Designing a small binder for a spider SGNH hydrolase domain

How can a small protein cover a patch of leucines, methionines and aromatic rings while also satisfying the polar and charged groups scattered around it? That is the problem posed by this site on an SGNH hydrolase-type esterase domain-containing protein from the spider Araneus ventricosus.

The target sequence is: MKVLVLGDFMIKYLSELLSQSEIEVRSFPGIRMEGLTNRLTSLSLNSYDIILIHVGTNNSTEDLSGIVQNFDCLFDTILALNPKFKVLISGVIPQLPNRFRHDFGVNDTFWLEHNKKIEVINSELKKLSVSRGYIFFKAEFWMLERMFW

The starting design, a 64-residue minibinder, is: MKYKQTIKLRGKEVVLEGETQVELLIQFYMLAAYVGATGEPPTDEEIEQIRDFVRRNRDVFNRR

Predicted complex (target, then binder):
Amino acid sequence: MKVLVLGDFMIKYLSELLSQSEIEVRSFPGIRMEGLTNRLTSLSLNSYDIILIHVGTNNSTEDLSGIVQNFDCLFDTILALNPKFKVLISGVIPQLPNRFRHDFGVNDTFWLEHNKKIEVINSELKKLSVSRGYIFFKAEFWMLERMFW
Amino acid sequence: MKYKQTIKLRGKEVVLEGETQVELLIQFYMLAAYVGATGEPPTDEEIEQIRDFVRRNRDVFNRR
């Protein structure tokens, strides 16, 4: 069973860690959903059985209706390229402010509202994923705190 | 008939178990993404939290 992991990963060493198994990683730091959609047509995807996608962080400031359209377009493209994929969708991970307290309270309202929007984005992404027969999952909140450190 | 895989994350051996290979993939991906970002091995508590997450969502993860 061959697995491809695609995303906007900023995480160093992810491909090295996943290479312990037959998992290939294609990382496009900073990419938006529409950029990934365009990249899919140039990737050779026919040899994979499972595709795991993590994208949307770089779209989080856009209008929600546009974000949903971009997910829908991405999913249409996946279906067109290979209707037999098992597709896993990794939800957008909320962001936390810097742990150091010198900026305590300065941007708390912004991050609170930003993360509330991410929860709405993930709710819509989950609905769309489930409607397509895709598997949706979201990392637990405690992982974000350590990742911020 | 469970699937089982032992992986090494920053010097720590972690045993992944699941009913399907999808369950192993999700555990591995979450742990690897976390370790890749932190540079540290996962704690036993974090490993168990990810195992519990997969168990709670088993019906969803194993559908097609």

Every structure here is predicted, and every binding outcome is computed from those structures rather than measured. Each variant is compared with its parent, the best design up to that point. Substitutions always refer to the binder.

What does A33->P do in the first helix, where alanine grazes target I11 and L14? The variant ranks far worse. Proline meets target I93 and A139, but the whole binder shifts. Lacking a backbone amide hydrogen, proline probably distorts this central helix.

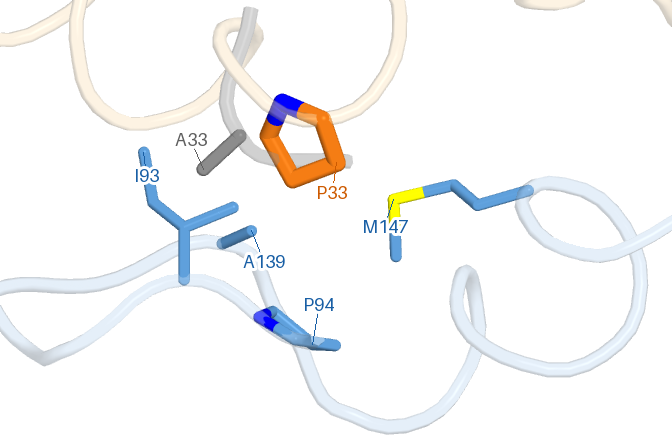
A33->P near target I93, P94, A139 and M147, with the old binder overlaid on the new pose, the old side chain gray, the new one orange and target residues blue. These views use one predicted model apiece and draw its polar contacts as dashes; the text counts only contacts that most of the models share.

How does A32->M fare, given that alanine rests against target L17 and L18? It is predicted to impair binding severely. No reliable binding arrangement emerges, suggesting that the space is too tight for methionine.

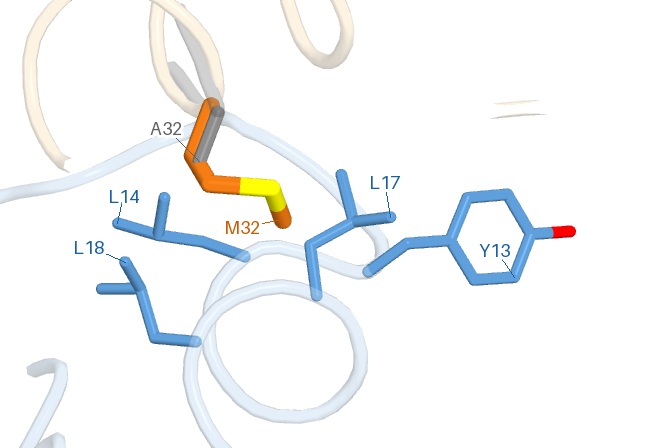
A32->M, overlaid on the parent's pose, beside target Y13, L14, L17 and L18.

What about A33->Q, again replacing the alanine near target I11 and L14? This variant ranks better and becomes the parent. Glutamine only brushes target L14, H54, I93 and M147, but binder Y29 gains packing on L14 and a hydrogen bond to H54. The benefit may therefore be indirect, through a better-seated tyrosine.

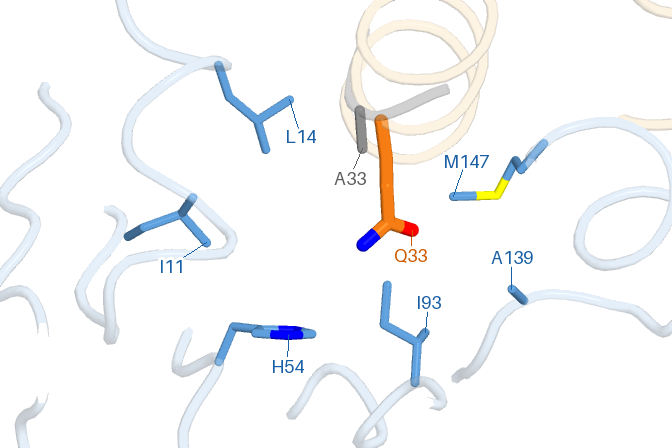
A33->Q among target I11, L14, H54, I93, A139 and M147.

What follows from Q21->N with F53->I, whose original side chains contact target M1 and E140, respectively? The pair is predicted to bind far more weakly. Asparagine still reaches M1, isoleucine scarcely reaches E140, and hydrogen bonds to target Q20 and S21 disappear. Either smaller side chain could be responsible.

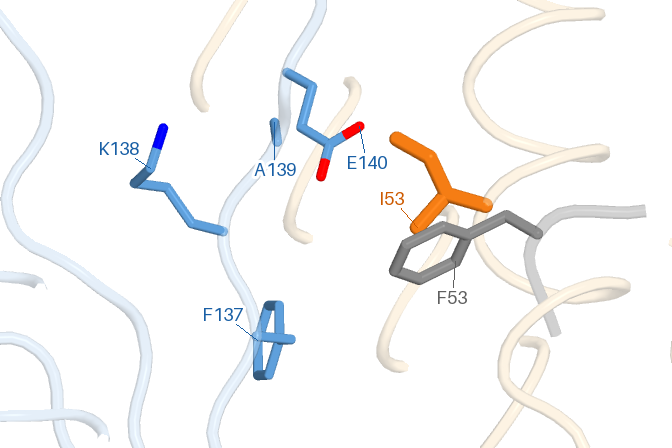
F53->I beside target F137, K138, A139 and E140.

How do I50->F and R63->Y affect a second-helix contact with target W142 and a passing tail contact with V130? They are predicted to impair binding. Phenylalanine covers target W142 and M143, while tyrosine finds no lasting partner. Contacts with target S21 and L52 lapse, so the added bulk may unsettle the fit elsewhere.

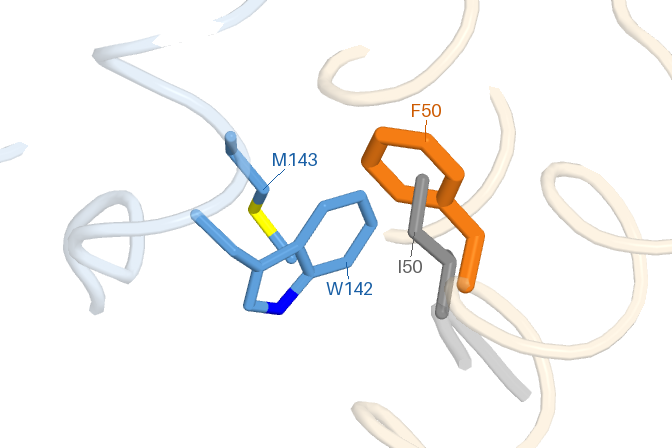
I50->F beside target W142 and M143.

Does I26->V matter, where isoleucine lies on target L88 and F137? The ranking is essentially unchanged, and the parent stays. Valine keeps F137 but gives up L88, so a slightly smaller hydrophobic group seems sufficient.

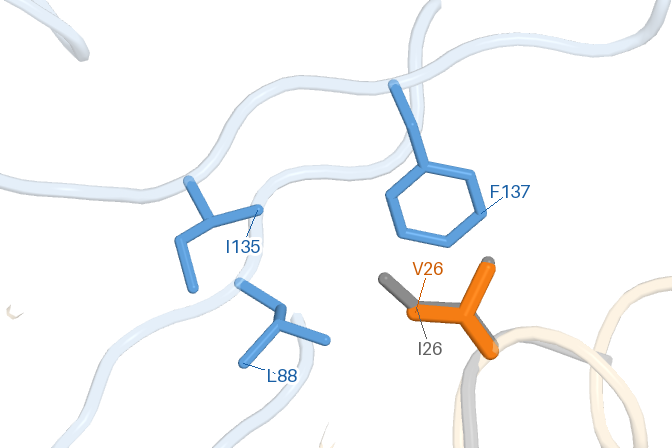
I26->V near target L88, I135 and F137.

What does I7->E do on the first strand, where isoleucine skims target Q20? Predicted binding stays about level. Glutamate packs against Q20 and hydrogen-bonds to it, but the backbone bond from binder K8 to Q20 is lost. The gains and losses may simply cancel.

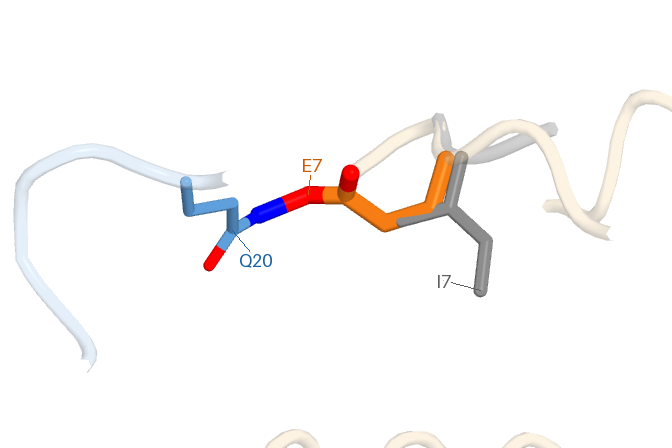
I7->E beside target Q20.

What happens with Y34->L and G36->A, when tyrosine spans target W142, M143, R146 and M147 and glycine sits lightly by L17? Together they are predicted to stabilize the complex, and both are carried forward. Leucine retains only R146, while alanine reaches target Y13, and binder L9 and V35 settle on L17. Alanine may steady the helix, or leucine may relieve crowding; their effects cannot be separated.

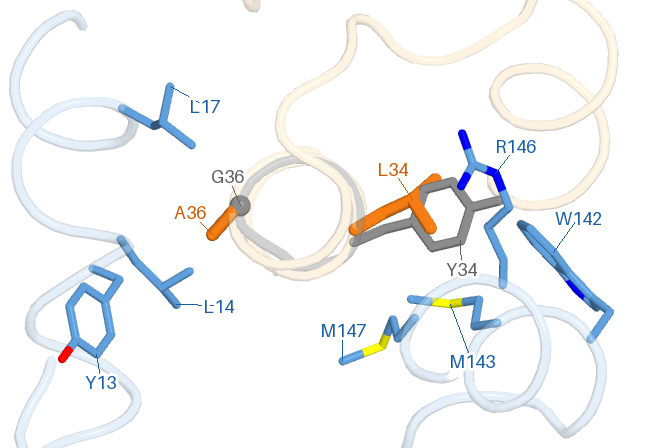
Y34->L and G36->A with target Y13, L14, L17, W142, M143, R146 and M147.

What comes of Y29->N, where tyrosine contacts target L14, L52 and F137 and hydrogen-bonds to H54 and S90? This is predicted to destabilize the complex greatly. Asparagine keeps L52, F137 and the S90 bond, but loses L14 and H54 as the binder moves. The pocket apparently needs the ring's bulk and reach as well as a polar group.

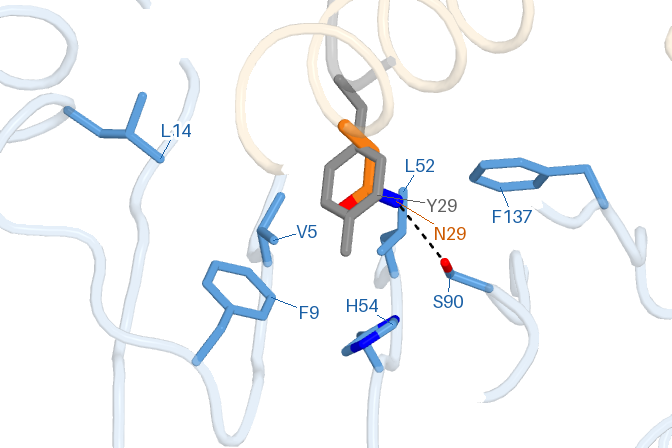
Y29->N among target V5, F9, L14, L52, H54, S90 and F137.

How does A32->G combine with L34->K, changing the residues against target L17 and L18 and against R146? The variant ranks worse. Glycine makes only faint contact, lysine lies on target W142, and binder E40 loses its salt bridge to R146. Losing alanine's methyl group and placing a positive charge near arginine are both plausible costs.

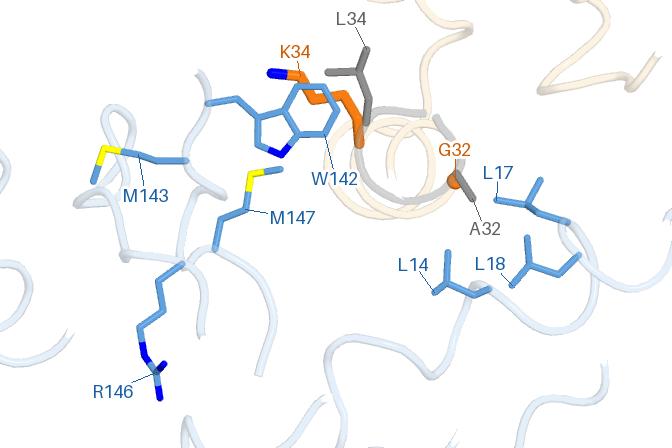
A32->G and L34->K with target L14, L17, L18, W142, M143, R146 and M147.

What if A32->M accompanies F53->H, with alanine on target L17 and L18 and phenylalanine on F137 and E140? Much weaker binding is predicted. Methionine contacts target L14 and L18, while histidine hydrogen-bonds to E140 but leaves F137. Methionine's earlier result makes crowding at position 32 the leading suspect.

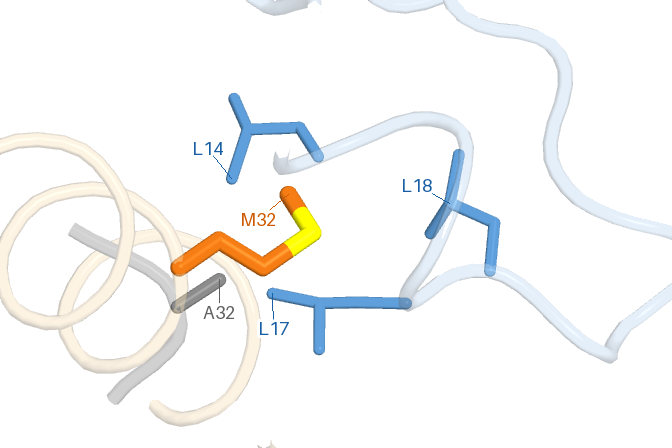
A32->M beside target L14, L17 and L18.

How do I7->L and E46->R fare, when isoleucine touches target Q20 and glutamate contacts W142 and forms a salt bridge with R146? They are predicted to destabilize the complex. Leucine preserves the Q20 contact, while arginine pairs with target E145 instead. The new salt bridge may be a poor substitute for the old one.

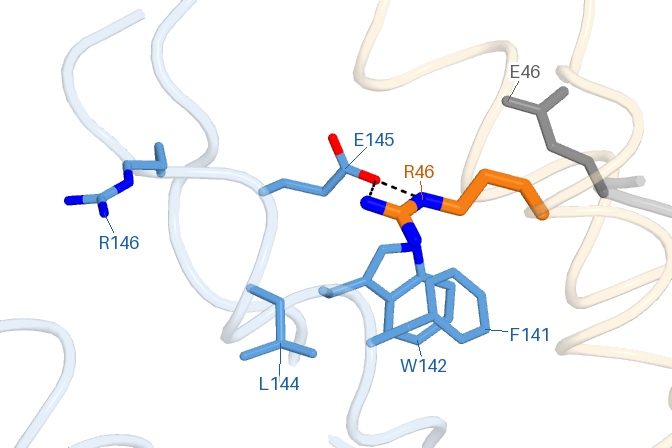
E46->R near target F141, W142, L144, E145 and R146.

What results from A32->I and E40->Q, at the alanine against target L17 and L18 and the loop glutamate paired with R146? The ranking is far worse. The binder shifts, leaving isoleucine just grazing target I11 and glutamine just grazing R146. A branched side chain probably fits position 32 badly, though the lost charge may contribute.

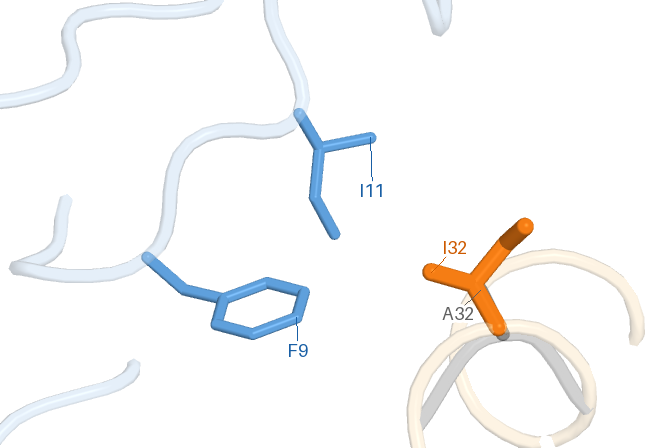
A32->I near target F9 and I11, with the old binder overlaid on the new pose.

What do Q21->V and L34->Y do, where glutamine rests on target M1 and leucine on R146? They are predicted to impair binding sharply. Valine keeps M1, and tyrosine regains its broad footprint and a hydrogen bond to R146, while binder E40 loses its salt bridge. Earlier parents tolerated this tyrosine, which casts suspicion on position 21, but the contacts do not explain so large a drop.

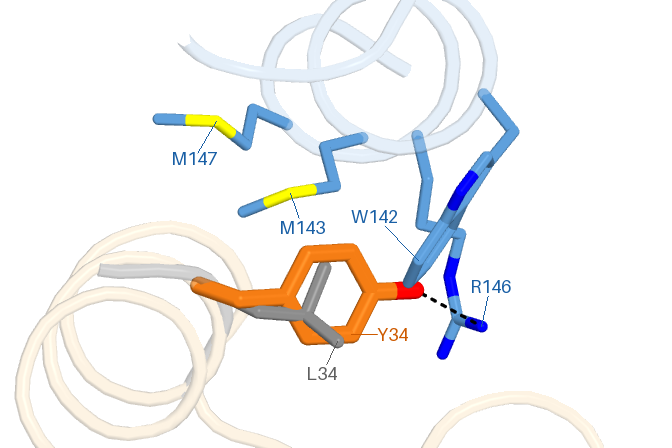
L34->Y beside target W142, M143, R146 and M147.

How does Q33->Y work with E46->F, replacing contacts with target L14 and with W142 and R146? The variant is predicted to bind more weakly. Tyrosine reaches target M10, L14 and I93, but phenylalanine makes no stable contact. Losing the E46 salt bridge may outweigh the extra packing, or tyrosine may itself be too large.

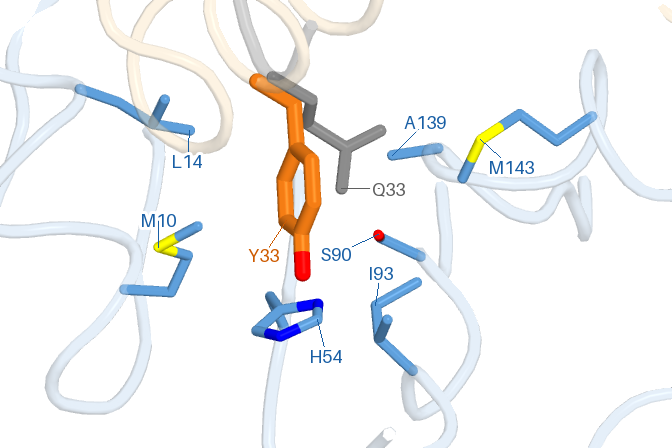
Q33->Y among target M10, L14, H54, S90, I93, A139 and M143.

What is the effect of R63->L and R64->Q in the tail, where R63 has no regular partner and R64 brushes target G133? The variant ranks about even with its parent. Leucine remains unengaged and glutamine skims target K86, so the tail seems to contribute little.

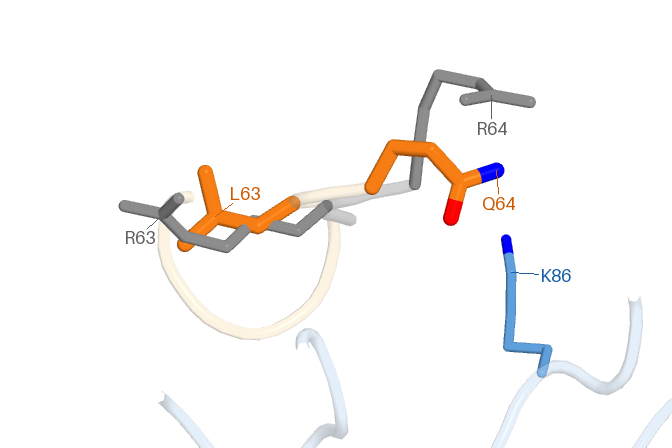
R63->L and R64->Q with target K86.

Does I50->V make a difference, with isoleucine currently on target W142 and M143? Predicted binding hardly changes. Valine retains only W142, suggesting that the M143 contact is dispensable here.

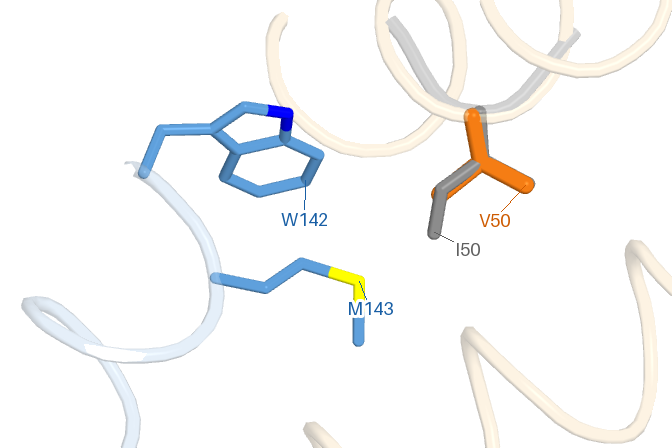
I50->V beside target W142 and M143.

What about F28->K with A36->V, where phenylalanine covers target L17, L18, Q20, S21 and I23 and alanine touches Y13? This variant is predicted to bind more tightly and replaces its parent. Lysine keeps only S21 and I23, valine contacts Y13 and L14, and binder L34 gains target M143. Valine may fill spare hydrophobic space while flexible lysine suits the rim, but neither is tested alone.

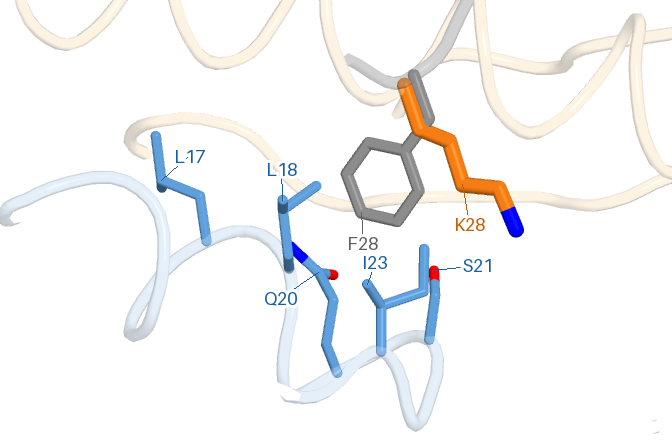
F28->K near target L17, L18, Q20, S21 and I23.

That variant is the best overall. It carries F28->K, A33->Q, Y34->L and G36->V, the last by way of alanine. It ranks far better than the starting design, and its interface is predicted with confidence.

Its sequence is: MKYKQTIKLRGKEVVLEGETQVELLIQKYMLAQLVVATGEPPTDEEIEQIRDFVRRNRDVFNRR

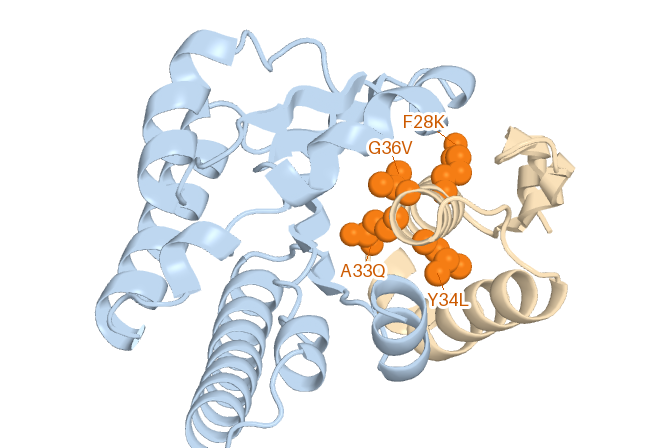
The final complex, with the target pale blue, the binder pale orange and side chains that differ from the start as orange spheres.

For this target, the predictions favor an intact first helix anchored by binder Y29, whose ring packs among target L14, L52 and F137 while its hydroxyl reaches H54 and S90. They favor small alanine at 32 and glutamine at 33. Leucine at 34, valine at 36 and lysine at 28 also belong to the favored design, though each arrives with a second substitution. Medium aliphatic side chains suffice at binder positions 26 and 50, while position 7 and the tail appear permissive.

On evidence from paired substitutions, the predictions also favor keeping binder E40 and E46 opposite target R146, along with binder Q21 and F53. They argue against proline at 33, bulk at 32, a short polar replacement for Y29 and, more tentatively, positive charge near target R146.